Q: The target is the bacterial small ribosomal subunit protein bS18: MAPRPQKKLFTRKKVCRFCADKELVIDYKDVKVLRNFVSERGKIIPRRIVGTCASHQRQLCEAVKRARQIALLPYSGSAQN

The starting design is an antibody Fv: VH: QVQLVQSGAEVKKPGSSVKVSCKASGGNFKELIISWVRQAPGQGLEWMGWILPEEDFTNYAQKFQGRVIITADESSNTAYMELNSLKSEDTAVYYCAKMTLVPDDGGSNSYTLVFDIWGQGTMVTVSS VL: DIVLTQTPLSLPVSLGDQASISCRSSQSRRYSFFGNGPHWYLQKPGQSPKLLIYKVSNRASGVPDRFSGSGSGTDFTLKISRVEAEDLGVYFCSQDLLGRTITFGAGTKLELK

Predicted structure:
């Protein structure tokens, strides 16, 4: 087994994509932007891959929920129903 | 260190399906992001999709949506790619590859994904 | 939709030559959530691709310093200062959009004259 690295010794100092670029706005009506955060099945891509902070991830989830409620995006779990 | 070993070459008829396996050793399988990439003879690389077992999350390239199924079996540390309704154009080498999220290294605060470990490839030939 | 355009598609060289390969992204850099430029892979004849350069200019482990990457915005370059026999093969650039979509360039074949 390789030497055990300290899990907390390397902390990624990554700035959330939305914190870094104030021109990026999470808008439930902006389907072109929202599609980049959901898979083809309508599930929201995991936070560690998207690169969002907890606050913006919550805003993204809310925006996707709103978009689904007015049928701009499909619900997760099944594109057919 | 992660290693990826794929199943052997296959010859298939048009209209049938193929299921290629990718056994991972080393690392924590649930946390691996396993991607499938194909290469037709003399052609470039074409991404097909990826799976993250810990999130039960699959993501497919639009071109393959509806024809590809990517799964993982945690008990055997094996990912699978199944491609249905095969055509002669699907003749290719199919690779599995581990993706990793590249951390910021001093000049950029961005997330991006790289293919850092590749399987040996599986030739799938579709012939009438 | 990202399109990566590599030029040239074929690059004949003699050993010892300097080589330069271009990758142009259709994605504007002002959409910073798409990341900072491409990665480069080398596929030697009969082998799987291997990571060469990541995040524009960072060499992967074990990659000799004769390989360098540069560029910004939409224009990126891979350079080899002195081509060696083990450098022959096909070079691919790659970029991802938030992990949702992953794109490869068509490849540049580095081959002997």
């Amino acid at each position: 087994m390789a030497p055990r690295p300290q899990k907390k010794l390397f902390t990624r100092k990554k700035v959330c994509r939305f914190c870094a670029d104030k021109e990026l706005v999470i808008d439930y009506k902006d389907v072109k932007v929202l599609r980049n955060f959901v898979s083809e099945r309508g599930k929201i891509i995991p936070r560690r891959i998207v690169g969002t902070c907890a606050s913006h991830q919550r805003q993204l989830c809310e925006a996707v929920k709103r978009a689904r409620q007015i049928a701009l995006l499909p619900y997760s779990g099944s594109a057919q129903n | 260190q992660v290693q990826l070993v794929q199943s052997g070459a296959e010859v298939k008829k048009p209209g049938s399906s193929v299921k290629v396996s990718c056994k991972a050793s080393g690392g924590n399988f649930k946390e691996l992001i396993i991607s499938w990439v194909r290469q037709a003879p003399g052609q470039g690389l074409e991404w097909m999709g990826w799976i993250l077992p810990e999130e039960d999350f699959t993501n497919y390239a639009q071109k393959f949506q509806g024809r590809v199924i990517i799964t993982a079996d945690e008990s055997s540390n094996t990912a699978y790619m199944e491609l249905n309704s095969l055509k002669s154009e699907d003749t290719a080498v199919y690779y599995c590859a581990k993706m990793t999220l590249v951390p910021d290294d001093g000049g950029s605060n961005s997330y991006t994904l790289v293919f850092d470990i590749w399987g040996q490839g599986t030739m799938v030939t579709v012939s009438s | 939709d990202i399109v990566l355009t590599q030029t040239p598609l074929s690059l004949p060289v003699s050993l010892g030559d300097q080589a330069s390969i271009s990758c142009r992204s259709s994605q504007s850099r002002r959409y910073s959530f798409f990341g900072n430029g491409p990665h480069w892979y080398l596929q030697k004849p009969g082998q799987s691709p291997k990571l060469l350069i990541y995040k524009v200019s960072n060499r992967a482990s074990g990659v000799p310093d004769r390989f360098s990457g540069s560029g910004s915005g939409t224009d990126f370059t891979l350079k080899i200062s002195r081509v060696e026999a083990e450098d022959l093969g096909v070079y691919f650039c790659s970029q991802d959009l938030l992990g949702r979509t992953i794109t490869f360039g068509a490849g540049t074949k580095l081959e002997l004259k």

How does it sit?

A: Heavy-chain F57 lies against the target's S39 and K43 through P46, heavy-chain E54 pairs with target R48, and heavy-chain Y111 meets target R17. Light-chain L98 and R100 cover the region around target N36. Numbering is sequential along each chain. All structures and binding effects here are model predictions, not laboratory measurements.

Q: Is heavy-chain E31->Q + N59->W + L101->Q + D104->E a gain or a loss for binding?

A: A predicted wash. The tryptophan rests on target V38, S39 and I45, and heavy-chain Q101 hydrogen-bonds to the target's backbone. Light-chain R100 loses its bond to target V38, perhaps offsetting those additions.

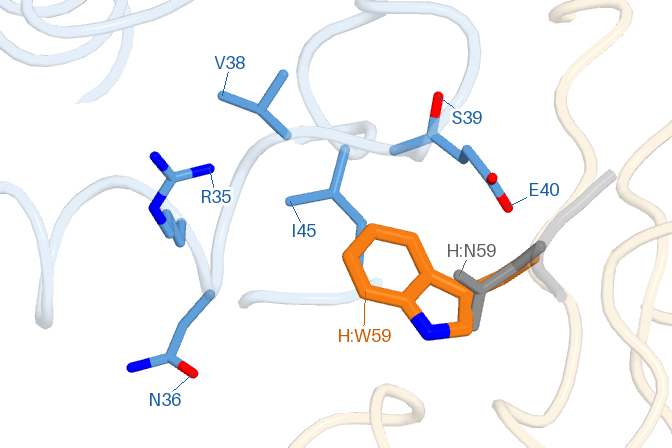
Heavy-chain N59->W near target V38, S39 and I45, with the old side chain gray, the new orange and the target's residues blue. These views use one predicted model apiece and draw its polar contacts as dashes; the description keeps to bonds found in a majority of the models.

Q: What is the net effect of heavy-chain L52->Y + D104->Y with light-chain F34->W + R100->G?

A: A predicted net loss, with no reliable pose. Glycine cannot replace the arginine's reach across target N36, E40 and I45, though the other mutations may contribute.

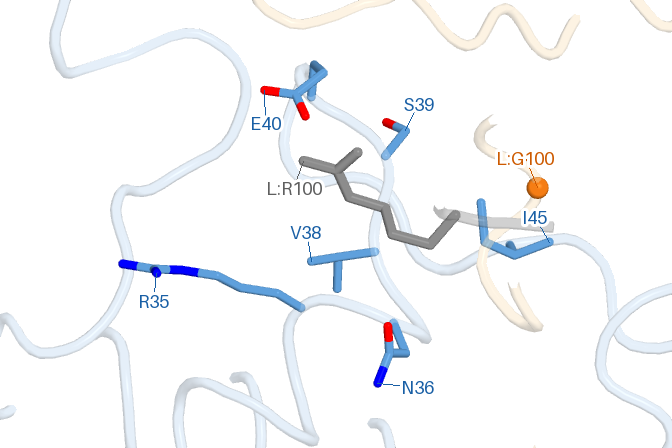
Light-chain R100->G near target N36, V38 and E40.

Q: Would heavy-chain N59->E + L101->F + S110->D with light-chain G99->P destabilise the complex?

A: No, predicted stability stays about level. The phenylalanine meets target I49 and the aspartate's backbone bonds to target K14, but heavy-chain Y111 loses its bond to target R17.

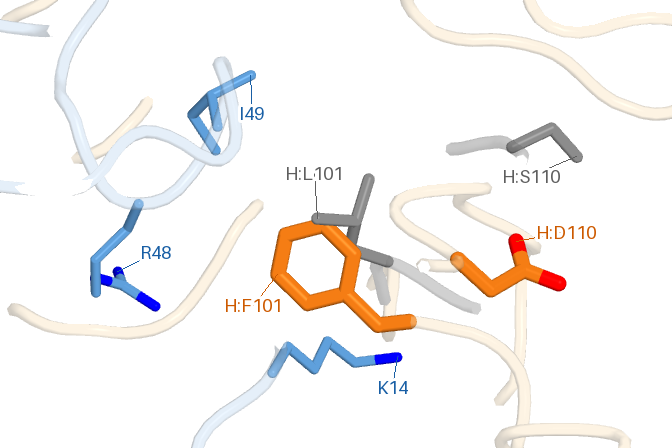
Heavy-chain L101->F + S110->D near target K14, R48 and I49.

Q: Is heavy-chain Y111->W with light-chain R100->K a gain or a loss?

A: Seemingly neither, in the model. Tryptophan keeps the backbone bond to target R17. Lysine, long and positive like arginine, still bonds to the backbone of target V38 and adds R35.

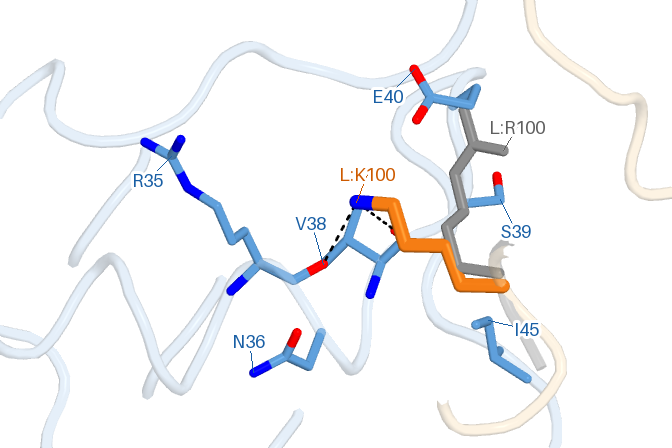
Light-chain R100->K near target R35, N36 and V38.

Q: What is the net effect of heavy-chain P103->N with light-chain L98->I?

A: No net effect is predicted. Isoleucine covers target R17, N36 and F37 as leucine does, and the asparagine only grazes the target.

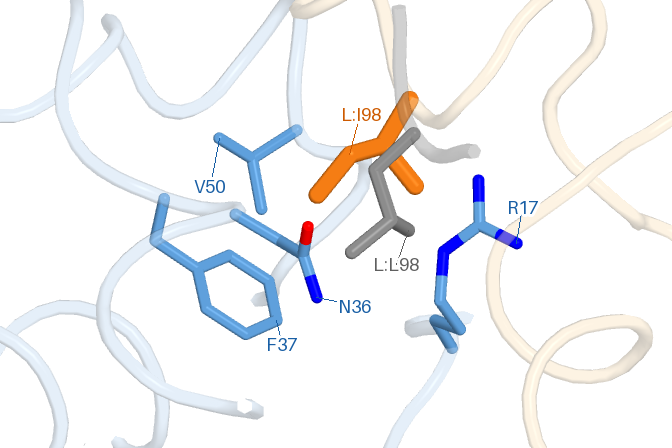
Light-chain L98->I near target R17, N36 and F37.

Q: Would heavy-chain E55->M + F57->Q destabilise the complex?

A: Yes, that is the prediction, and no dependable pose emerges. Both original residues touch target P46, and polar glutamine may be a poor substitute for a ring beside target I44 and I45.

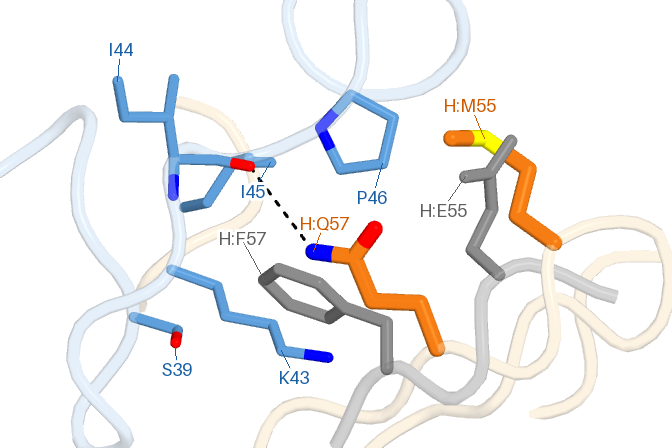
Heavy-chain E55->M + F57->Q near target K43 through P46.

Q: Is heavy-chain E55->Q + F57->I + N109->L + S110->Y a gain or a loss?

A: A predicted loss, again without a trustworthy pose. Isoleucine is nonpolar but shaped differently from phenylalanine; with so many mutations together, the cause stays open.

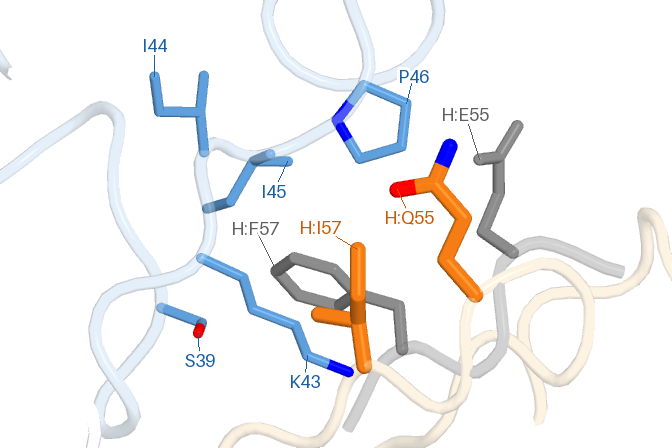
Heavy-chain E55->Q + F57->I near target K43 through P46.

Q: What is the net effect of heavy-chain F57->H + D104->E?

A: A net loss is expected, and the pose is uncertain. Heavy-chain D104->E also appears in the neutral first step, so suspicion falls on histidine, whose ring is more polar than phenylalanine's.

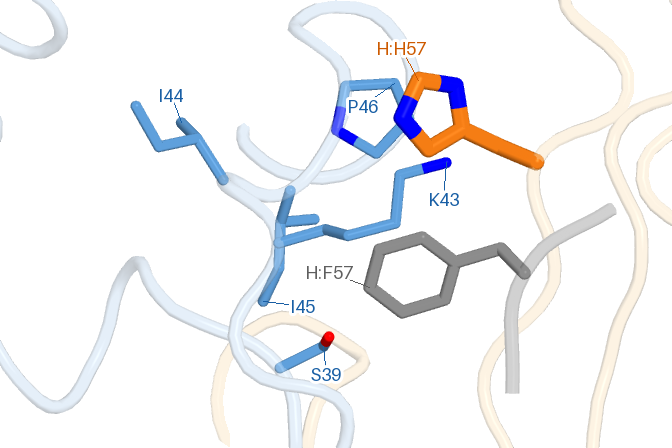
Heavy-chain F57->H near target S39, I45 and P46.

Q: Would heavy-chain D56->E with light-chain R100->Y destabilise the complex?

A: Likely so: the model finds no convincing pose. The aspartate only brushes target K43, so the likelier cause is replacing the flexible, positive arginine that bonds to target V38.

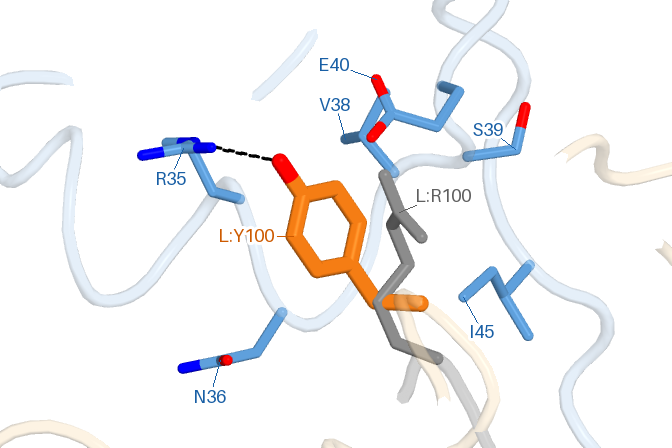
Light-chain R100->Y near target N36, V38 and E40.

Q: Is heavy-chain T58->D + L101->P + S108->G + S110->F a gain or a loss?

A: Neither, by prediction. The aspartate forms a salt bridge with target R41 and the phenylalanine leans on target R17, yet these contacts bring no evident benefit.

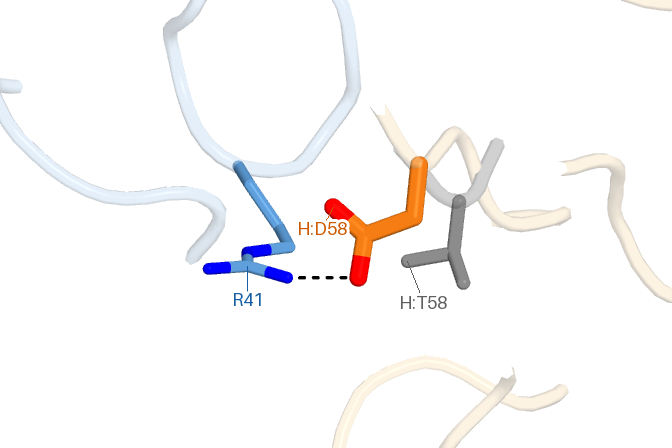
Heavy-chain T58->D near target R41.

Q: What is the net effect of heavy-chain Y111->R with light-chain R30->W?

A: No net effect is computed, although the pose moves. Arginine keeps the backbone bond to target R17 but gives up tyrosine's packing, while tryptophan finds target V33, N36 and F37. The starting design remains the best design so far.

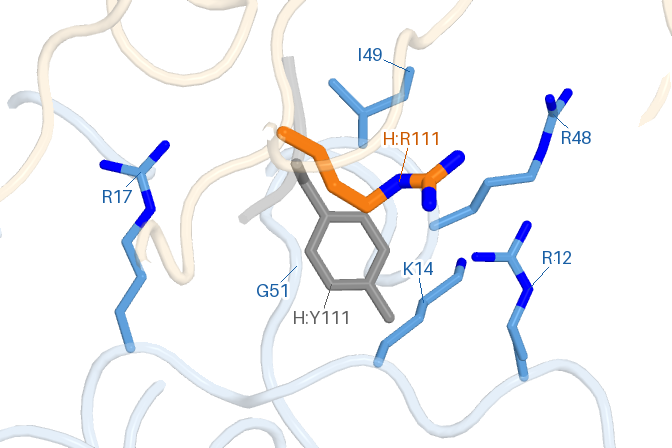
Heavy-chain Y111->R near target K14, R17 and G51.

Q: Would heavy-chain L101->P + S108->G + S110->F + Y111->N destabilise the complex?

A: No, it is predicted to be greatly stabilised, and this becomes the best design so far. The pose shifts, and heavy-chain F110, where serine only grazes the target, settles among target R17, F18, L24, F37, V50 and T52, a largely hydrophobic patch. Heavy-chain N111 hydrogen-bonds to the backbone of target R48, I49 and V50. Heavy-chain P101 meets target I49, and heavy-chain G108 bonds to target R17.

The proline, glycine and phenylalanine are neutral in the earlier step that keeps the tyrosine and includes heavy-chain T58->D. Plausibly, the smaller asparagine lets the loop seat its phenylalanine, though no variant tests it alone.

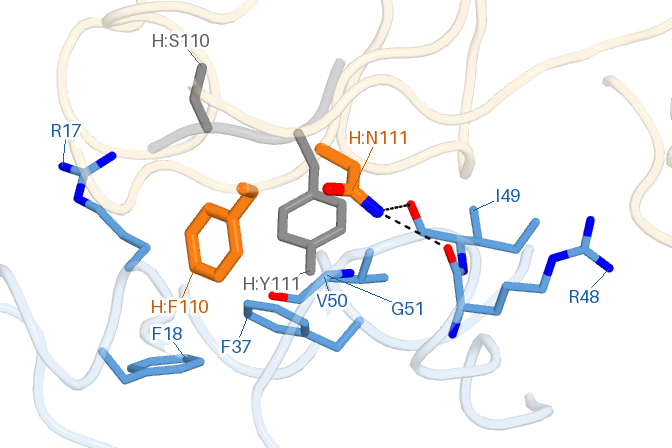
Heavy-chain S110->F + Y111->N near target F18, F37, I49 and V50.

Q: Is heavy-chain E31->D + I33->P + G107->K with light-chain L98->F a gain or a loss?

A: A large predicted loss. The pose moves, and heavy-chain P101, N109 and F110 lose contacts with target I49, R17 and F18, respectively. The bulkier light-chain F98 may crowd the patch at target F37 and V50, or the new proline may distort its loop.

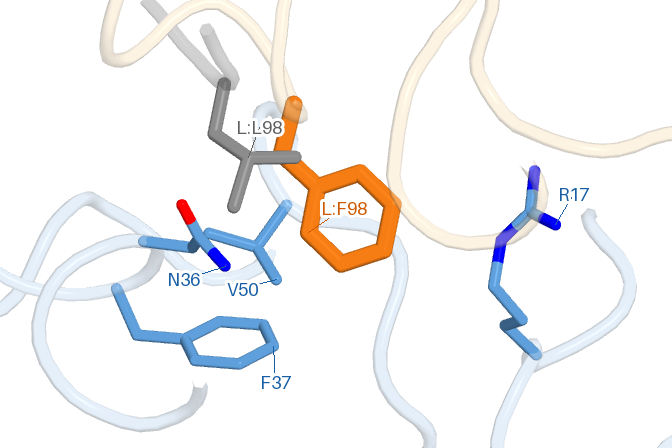
Light-chain L98->F near target R17, F37 and V50.

Q: What is the net effect of heavy-chain E31->K with light-chain F33->L?

A: A predicted net gain, so both are carried forward in the best design so far. Light-chain F33 has no stable contact in the shifted pose, whereas leucine fits against target L24 and N36. The lysine keeps the backbone bond to target R48. The new packing may explain the gain, but the mutations are not separated.

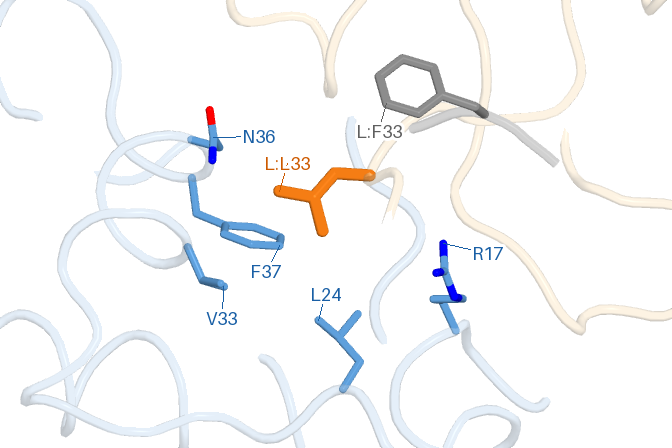
Light-chain F33->L near target L24 and N36.

Q: Would heavy-chain F57->A with light-chain G99->D destabilise the complex?

A: Yes, severely, by prediction. Alanine is too short to cover target I44 through P46, and the aspartate makes little contact. The pose shifts, pulling heavy-chain W50 and L113 off target I49 and bringing heavy-chain K31 near the like-charged target R48.

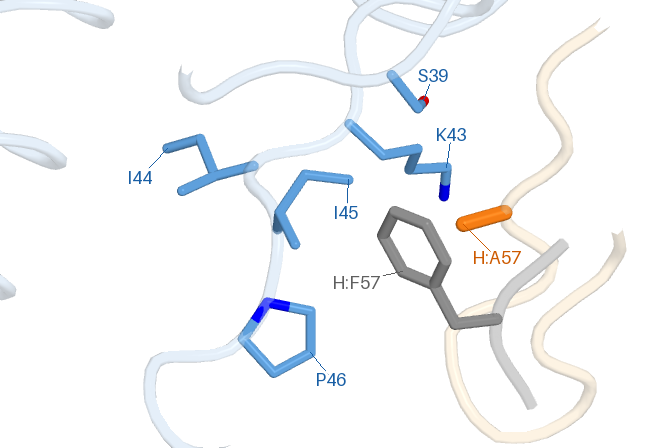
Heavy-chain F57->A near target S39 and K43 through P46.

Q: Is heavy-chain F57->L + G106->L a gain or a loss?

A: A wash in the model, so neither is kept. Heavy-chain L57 covers less than phenylalanine but holds target K43 and P46, suggesting that a ring is not essential here. Heavy-chain L106 makes no lasting contact.

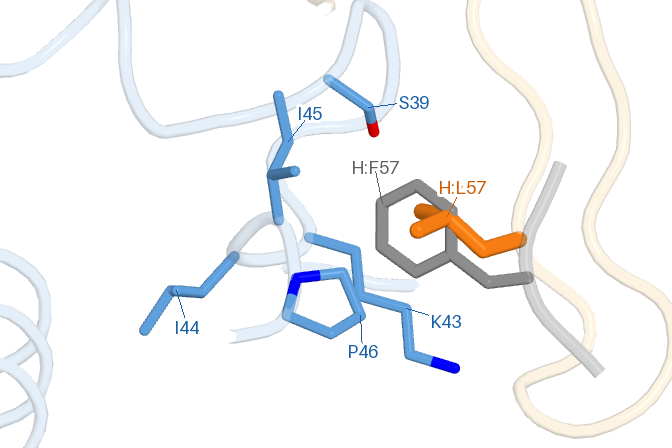
Heavy-chain F57->L near target K43 and P46.

Q: What is the net effect of heavy-chain I33->L + E54->K + T58->K with light-chain L98->S?

A: A predicted net loss. The lysines remove the salt bridge to target R48 and the hydrogen bond to target R41, while serine gives up target N36 and F37. Any of these could contribute.

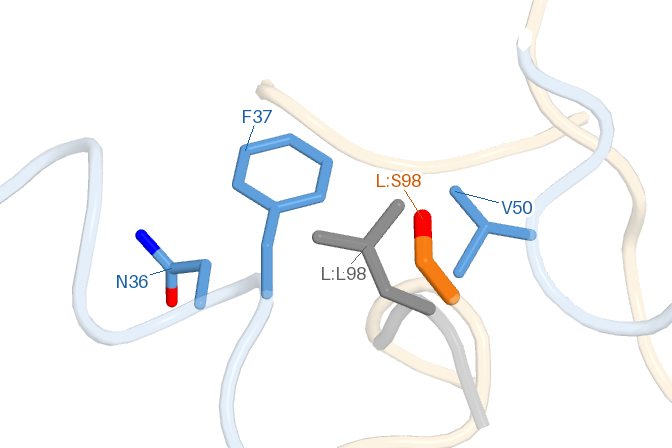
Light-chain L98->S near target N36, F37 and V50.

Q: Which design comes out best overall?

A: The one carrying heavy-chain E31->K + L101->P + S108->G + S110->F + Y111->N with light-chain F33->L. It is predicted to bind far better than the start, with a confidently modelled interface.

Its sequence is: VH: QVQLVQSGAEVKKPGSSVKVSCKASGGNFKKLIISWVRQAPGQGLEWMGWILPEEDFTNYAQKFQGRVIITADESSNTAYMELNSLKSEDTAVYYCAKMTPVPDDGGGNFNTLVFDIWGQGTMVTVSS VL: DIVLTQTPLSLPVSLGDQASISCRSSQSRRYSLFGNGPHWYLQKPGQSPKLLIYKVSNRASGVPDRFSGSGSGTDFTLKISRVEAEDLGVYFCSQDLLGRTITFGAGTKLELK

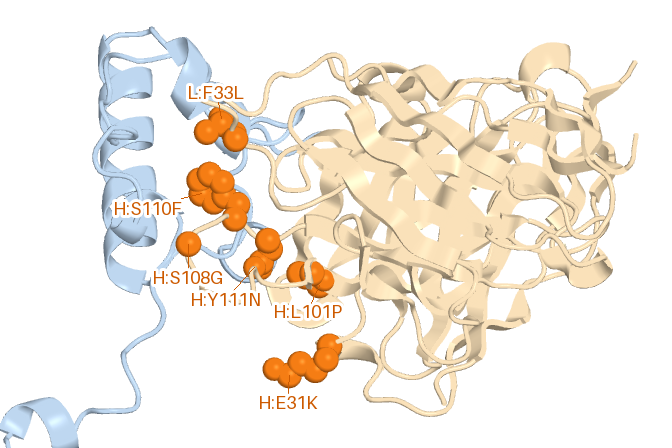
The whole final complex, with the target pale blue, the binder pale orange and side chains that differ from the start as orange spheres.

Q: What does this target want from a binder?

A: The predictions favor heavy-chain F110 in the hydrophobic patch around target F18, L24, F37 and V50, together with a small polar heavy-chain N111 bonding to the backbone of target R48 through V50. They favor phenylalanine or leucine at heavy-chain 57 against target P46, and a long positive side chain at light-chain 100 near target V38. Medium aliphatic residues at light-chain 33 and 98 and an acidic heavy-chain E54 facing target R48 complete the favored design.

They disfavor small or polar replacements at heavy-chain 57, glycine or tyrosine at light-chain 100, phenylalanine or serine at light-chain 98, and reversing the charge at heavy-chain 54, although each of these comes with other mutations. Extra contacts alone often leave predicted binding unchanged.